# Designing a nanobody against a thioredoxin family protein

The surface covered by this nanobody is a helix and its adjoining loops on a thioredoxin family protein from Chloroflexota. It mixes positively charged, polar and hydrophobic side chains.

Target: MTGKDRLKIDLLYFEGCPSWQEALSNLKTALLRKGVAAEIRPIRVEDEAQAAALRFNGSPSFQIDGRDWWPEERQGYPLCCRVYPTQAGLRGAPGVEMLQAKLDEILL

Starting nanobody: QVQLQESGGGLVQAGGSLRLSCAASGNTSSIDVYGWYRQAPGKEREFVAAISWSGSADYADSVKGRFTISRDNAKNTVYLQMNSLKPEDTAVYYCASDTLDYWGQGTQVTVSS

In silico complex, binder last:
């Protein structure tokens, strides 16, 4: 990836869910593993109206072009924490390996 | 606005050790994760290791158990301790920032058999 064609990754988060900082570090690590330059845009979700507009699936979430990396069918978009099934068990952030696998799919 | 400078490369016999340093200067407060990469002649640059500001480390499978990444946040310096070196570790080693916007000039590591 060179020049102006960098991936633009939105990291949506709710301040009440503390794992978003770990998620950001894990994403940066996954990008380094892949050798991929990206623009990461942290987006603080402050209320339920904004969550609905962004189709926020809980904190933290990752989107490219408004599309969630792990799509879910939801009955609403409450301000809540998201749970990820990592190798270390259920966690509030995806692991580096999970993010790396998703990046592989996106870059195909 | 960020400068990265590697040092510590050289010639070493197989089984030996080297310690690389990457000194960061400039506006470094926005950088969370640093990485080490290497590029052997005729090959693509490959990931070696990464470390976050909190000390969480990640390694390529080919170096795990032999290489250790560390950092001294007070000195804005990242280290790569390379033990049990093999001829296939011969490469130019580069330090990079987490956005891949900033790279060092590289330091040559040559491992003779």
């Amino acid at each position: 990836m060179t020049g102006k064609d960098r991936l633009k990754i939105d990291l949506l988060y709710f301040e009440g869910c503390p794992s978003w900082q770990e998620a950001l570090s894990n994403l940066k690590t996954a990008l380094l593993r892949k050798g991929v330059a990206a623009e990461i845009r942290p987006i603080r979700v402050e209320d339920e109206a904004q969550a609905a507009a962004l189709r926020f699936n809980g904190s933290p979430s990752f989107q490219i072009d408004g599309r969630d990396w792990w799509p879910e069918e939801r009955q609403g978009y409450p301000l809540c924490c998201r749970v990820y099934p990592t190798q270390a068990g259920l966690r509030g952030a995806p692991g580096v390996e999970m993010l790396q696998a998703k990046l592989d799919e996106i870059l195909l | 606005q960020v400068q990265l400078q590697e040092s510590g490369g050289g010639l070493v016999q197989a089984g030996g050790s080297l310690r690389l340093s990457c000194a960061a200067s400039g506006n470094t407060s926005s950088i969370d994760v640093y990485g080490w990469y290497r590029q052997a002649p005729g090959k693509e640059r490959e990931f070696v290791a990464a470390i976050s500001w909190s000390g969480s480390a990640d390694y390529a499978d080919s170096v795990k158990g032999r290489f250790t990444i560390s950092r001294d946040n007070a000195k804005n310096t990242v280290y790569l301790q390379m033990n049990s070196l093999k001829p296939e570790d011969t490469a130019v080693y580069y330090c990079a920032s987490d956005t891949l916007d900033y790279w060092g000039q590289g330091t040559q590591v040559t491992v003779s058999s």

The structures and binding effects described here are plausible, but all are computed rather than measured. Residues are numbered sequentially along each chain, without an antibody numbering scheme. Every mutation is in the nanobody and is made on the parent sequence, the best design so far.

## Design 1

Q: What follows from serine 52 to lysine and threonine 99 to leucine?

A: Predicted affinity increases. In CDR2, Ser52 has no lasting contact, whereas Lys52 reaches target Ser25 and hydrogen-bonds to Asn26. In CDR3, Leu99 keeps the backbone hydrogen bond to target Arg6 and adds hydrophobic contact with Ile40. Either may help, and both carry forward.

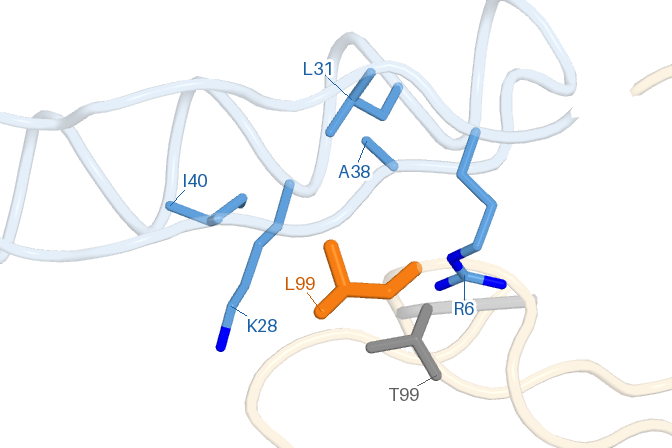
Threonine 99 to leucine near target Arg6 and Ile40, with the old side chain gray, the new one orange and target residues blue. Dashes in these pictures mark polar contacts in a single prediction; only those that persist from model to model count as bonds in the text.

## Design 2

Q: How do aspartate 58 to tyrosine and aspartate 98 to glutamate fare?

A: The design is predicted to bind better. Tyr58 gives up a salt bridge to target Arg33 but still lies against Thr29 and Arg33, and reaches target Val96. Glu98 preserves the salt bridge to target Lys28. Although binder Leu100 loses contact with target Leu32, this becomes the parent sequence.

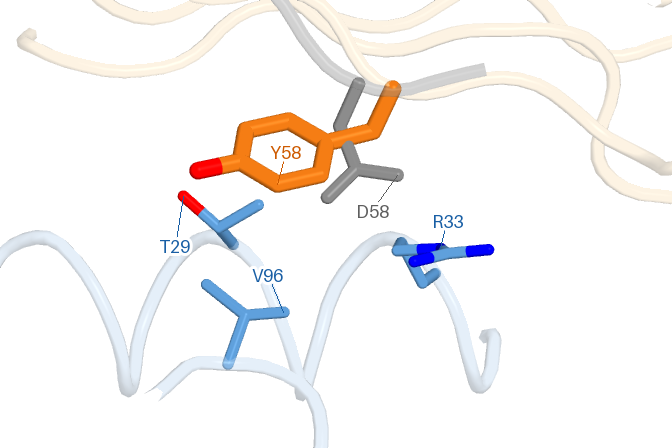
Aspartate 58 to tyrosine beside target Thr29, Arg33 and Val96.

## Design 3

Q: What about tyrosine 34 to histidine with leucine 99 to tryptophan?

A: The calculation strongly disfavors the pair and yields no reliable pose. In the parent sequence, Tyr34 of CDR1 only grazes target Leu32, while Leu99 rests on Ile40. Tryptophan may be too bulky there, though histidine could also be responsible.

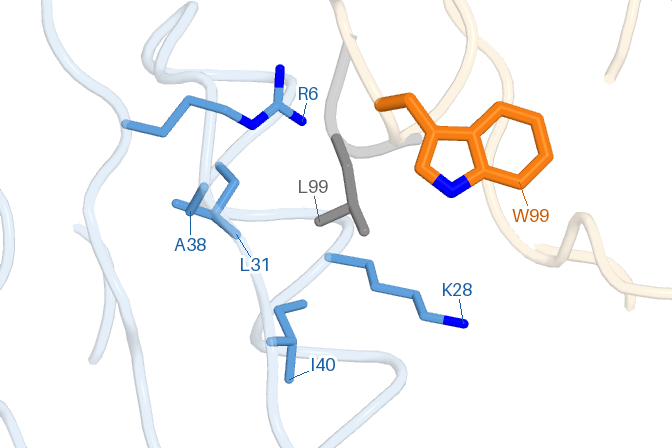
Leucine 99 to tryptophan near target Arg6, Leu31 and Ile40.

## Design 4

Q: What happens with serine 30 to leucine and serine 97 to lysine?

A: Predicted affinity is lower. Before and after, these positions merely brush target Lys28 and Leu32, respectively. Elsewhere, binder Tyr59 loses its backbone hydrogen bond to target Arg33, and binder Asp101 its salt bridge to Arg6, suggesting an indirect effect.

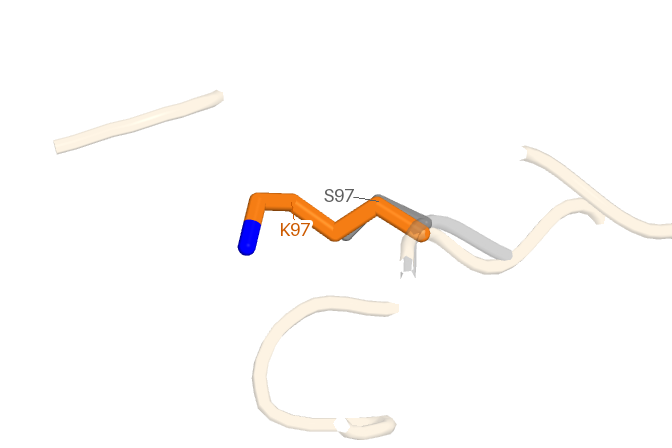
Serine 97 to lysine, with no target residue close enough to draw.

## Design 5

Q: How does lysine 52 to serine combine with glutamate 98 to aspartate?

A: Predicted affinity decreases sharply. Ser52 loses the hydrogen bond to target Asn26 and scarcely reaches Ser25, and the binder's Tyr59 bond also disappears. Asp98 still pairs with target Lys28, so the contacts point more toward position 52.

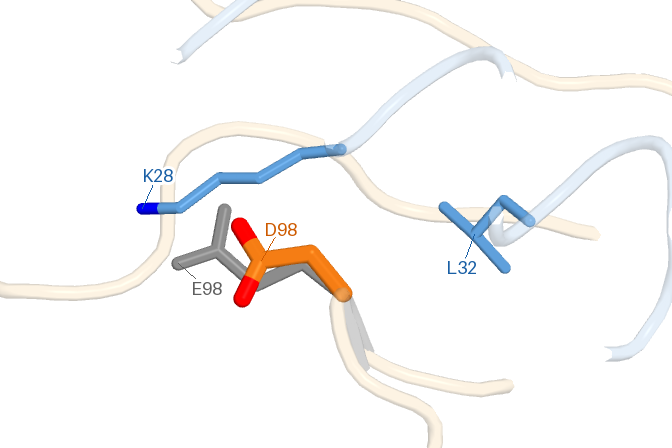
Glutamate 98 to aspartate beside target Lys28 and Leu32.

## Design 6

Q: What do lysine 52 to arginine and tyrosine 58 to phenylalanine do?

A: They are predicted to destabilize the complex. Arg52 extends lysine's hydrogen bonding from target Asn26 to Ser25 and Thr29, and Phe58 retains tyrosine's contacts. The binder's Tyr59 bond is lost, but the contacts offer no clear explanation.

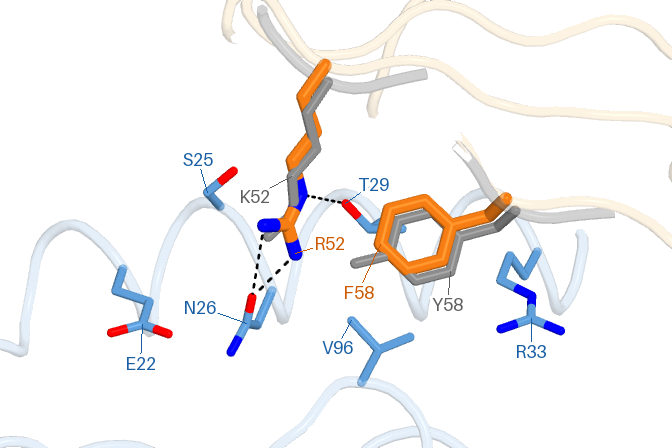
Lysine 52 to arginine and tyrosine 58 to phenylalanine near target Ser25, Asn26, Thr29 and Arg33.

## Design 7

Q: What is the effect of serine 97 to histidine and aspartate 101 to tyrosine?

A: The design is predicted to bind much worse. His97, like serine, hardly meets target Leu32. Tyr101 in CDR3 touches and hydrogen-bonds to target Arg6 but cannot form aspartate's salt bridge, and binder Leu99 loses hold of Arg6 and Ile40. Charge pairing may help anchor this loop.

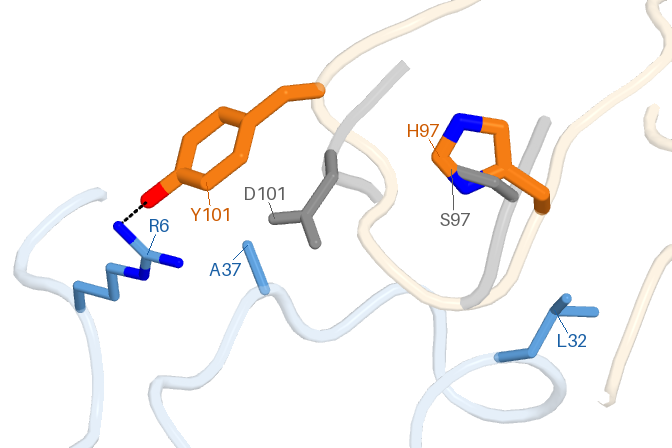
Aspartate 101 to tyrosine and serine 97 to histidine near target Arg6, Leu32 and Ala37.

## Design 8

Q: How about glycine 35 to valine with leucine 100 to threonine?

A: Predicted affinity is far lower, and the binder's placement is uncertain. In the parent sequence, binder Gly35 skims target Leu32, and Leu100 covers the target loop of Gly35, Val36 and Ala37. Threonine offers less hydrophobic surface, while valine may crowd its neighbors.

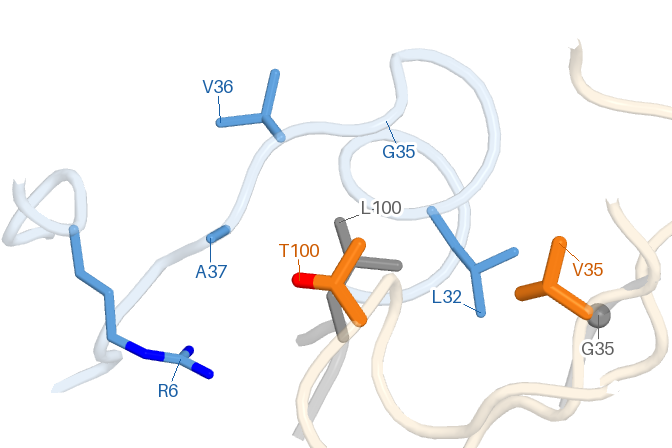
Leucine 100 to threonine and glycine 35 to valine, laid onto the parent pose near target Leu32, Gly35, Val36 and Ala37.

## Design 9

Q: What comes of lysine 52 to serine and leucine 99 to threonine?

A: This reversal of design 1 is strongly disfavored by the calculation. Ser52 again loses the bond to target Asn26. Thr99 touches target Ala38 and Ile40 but lacks the backbone bond to Arg6. The result supports Lys52 and Leu99 as a pair without separating them.

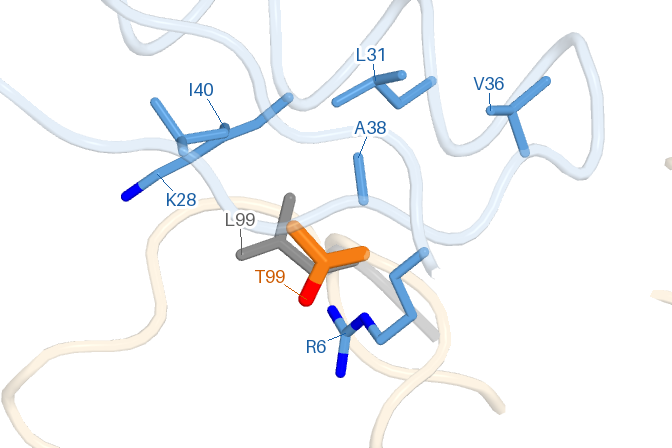
Leucine 99 to threonine near target Arg6, Ala38 and Ile40.

## Design 10

Q: Where do lysine 52 to glutamine and serine 97 to arginine lead?

A: Predicted affinity decreases. Gln52 keeps the bond to target Asn26 and adds bonds to Thr29 and the Ser25 backbone, while Arg97 stays marginal. Binder Tyr58 loses target Arg33, and the Asp101 salt bridge to Arg6 breaks. That bridge also breaks in design 4, so a positive charge at 97 may disturb CDR3.

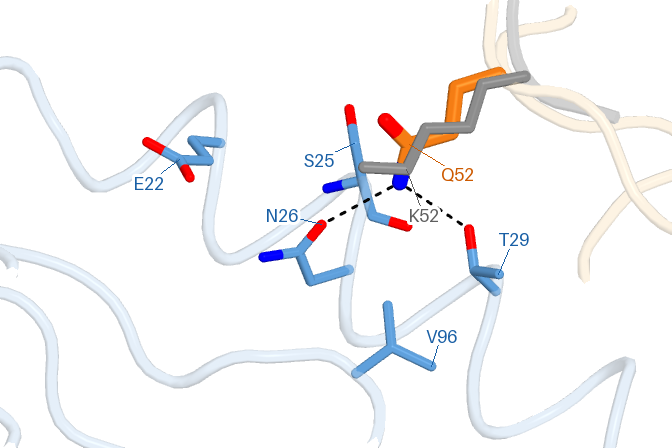
Lysine 52 to glutamine near target Ser25, Asn26 and Thr29.

## Design 11

Q: What results from tyrosine 59 to threonine and serine 97 to phenylalanine?

A: Together they are predicted to destabilize the complex greatly. Thr59 in CDR2 drops the backbone bond to target Arg33, and Phe97 gains no real contact with Leu32. A larger residue at 97 may strain the binder's own structure.

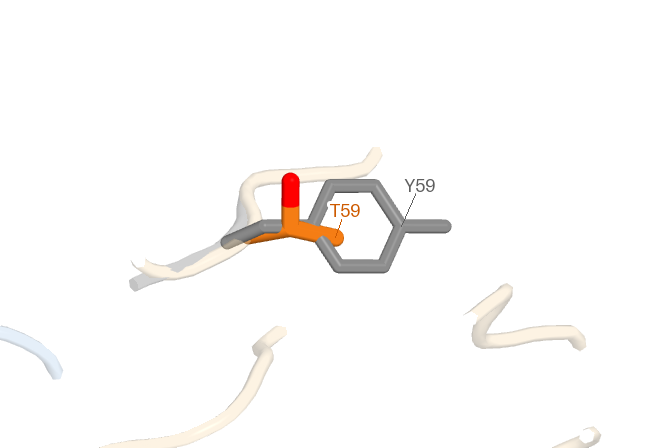
Tyrosine 59 to threonine, with no target residue near enough to draw.

## Design 12

Q: How do tyrosine 34 to serine and tyrosine 58 to aspartate compare with the parent sequence?

A: They are predicted to bind worse. Asp58 restores the salt bridge to target Arg33 but loses target Val96, while position 34 still only grazes Leu32. An uncharged residue may suit 58 better, though losing Tyr34 could also account for the result.

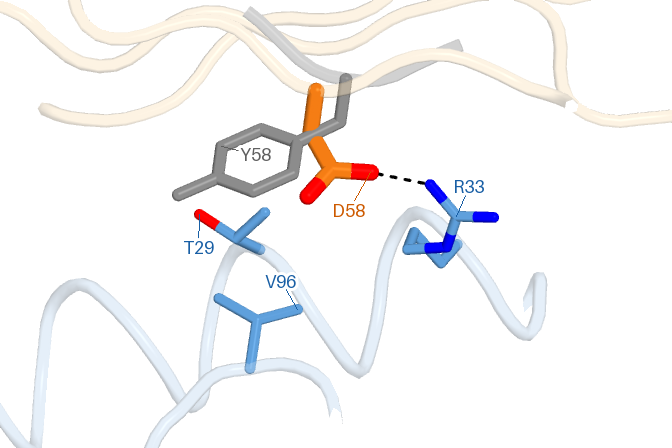
Tyrosine 58 to aspartate beside target Thr29, Arg33 and Val96.

## Design 13

Q: What follows from tyrosine 58 to isoleucine and glutamate 98 to tryptophan?

A: Predicted affinity is much lower, with no dependable pose. Tryptophan cannot replace glutamate's salt bridge to target Lys28 and adds considerable bulk. Branched isoleucine may also fit poorly where tyrosine meets target Thr29 and Arg33.

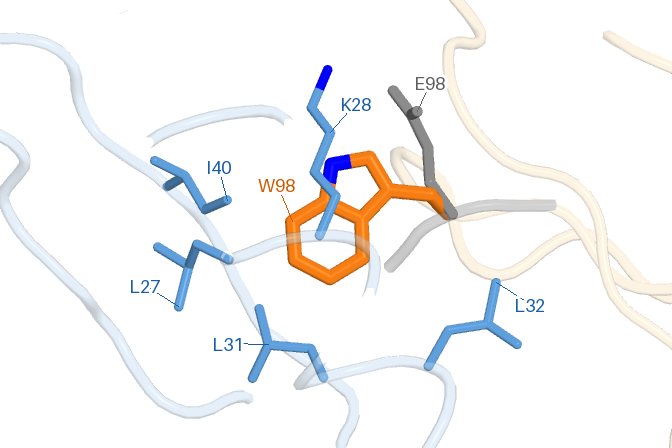
Glutamate 98 to tryptophan, laid onto the parent pose near target Lys28, Leu31 and Leu32.

## Design 14

Q: What do aspartate 32 to glutamine and leucine 99 to glycine bring?

A: The calculation heavily disfavors them and cannot place the binder with confidence. Binder Asp32 hydrogen-bonds to target Ser25 in the parent sequence, and glutamine changes its reach and charge. Gly99 removes the side chain resting on target Ile40 and may loosen CDR3.

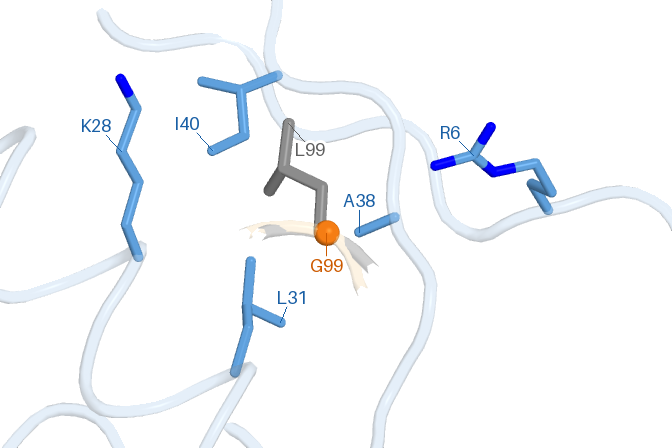
Leucine 99 to glycine near target Arg6, Ala38 and Ile40.

## Design 15

Q: What happens with tyrosine 34 to glycine and tyrosine 59 to phenylalanine?

A: Predicted affinity decreases steeply. Phe59 loses the backbone bond and only brushes target Arg33. Position 34 has little contact with target Leu32 either way, so its ring may instead support the binder's loops.

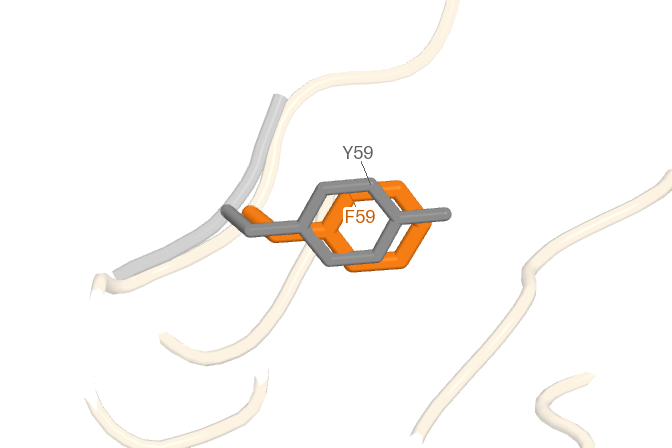
Tyrosine 59 to phenylalanine, with no target residue within drawing range.

## Design 16

Q: How do tyrosine 58 to leucine and alanine 96 to valine fare?

A: The pair is predicted to stabilize the complex. Leu58 keeps target Thr29 and Arg33 while releasing target Val96. The binder's new Val96, in CDR3, presses on target Leu32, which alanine scarcely reaches. Binder Leu100 regains Leu32, and binder Tyr37 adds a hydrogen bond to the target Gly35 backbone, although the Tyr59 bond is lost. Closer packing around Leu32 may explain the gain, and both mutations are kept.

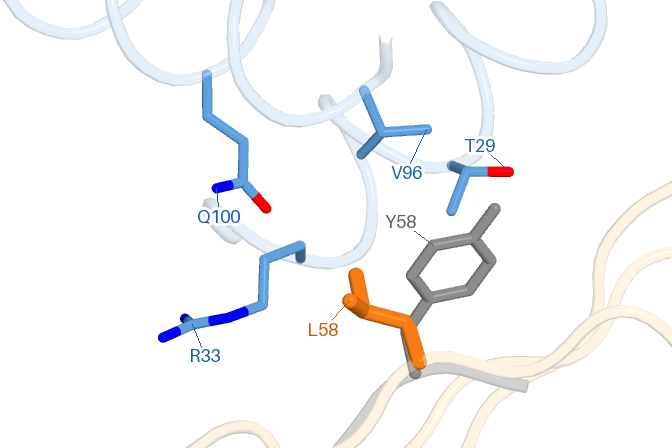
Tyrosine 58 to leucine near target Thr29, Arg33, Val96 and Gln100.

## What the target wants

Design 16 is the best overall, with a confidently modelled interface and far higher predicted affinity than the start. It carries Lys52, Leu58, Val96, Glu98 and Leu99.

Final nanobody: QVQLQESGGGLVQAGGSLRLSCAASGNTSSIDVYGWYRQAPGKEREFVAAIKWSGSALYADSVKGRFTISRDNAKNTVYLQMNSLKPEDTAVYYCVSELLDYWGQGTQVTVSS

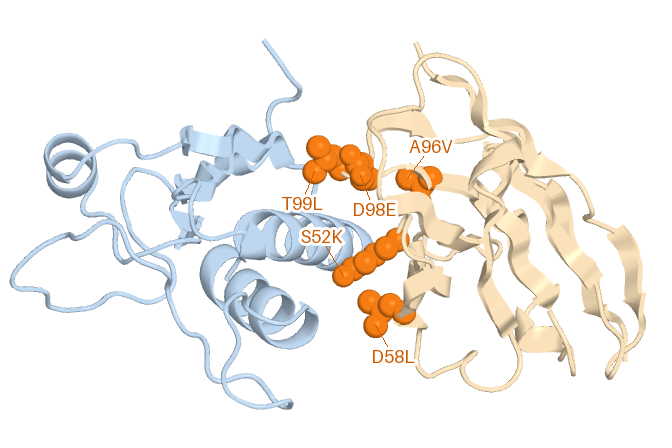
The final complex, with the target pale blue, the binder pale orange and side chains that differ from the start as orange spheres.

The predictions favor hydrophobic cover for target Leu32, supplied by binder Val96, Leu100 and framework Tyr37 and Phe47. Leucine suits binder position 99 against target Ile40, and 58 against Thr29 and Arg33. Around this center, they favor acidic residues at binder 98 and 101 for target Lys28 and Arg6, with Asp32 and Lys52 bonding to target Ser25 and Asn26.

Because mutations come in pairs, individual effects remain inferences. The calculation disfavors designs that enlarge binder Ser97, replace Tyr34 or Tyr59, put tryptophan at 98 or 99, or shrink Leu99 or Leu100. Extra hydrogen bonds at 52 or a salt bridge at 58 do not by themselves ensure higher predicted affinity.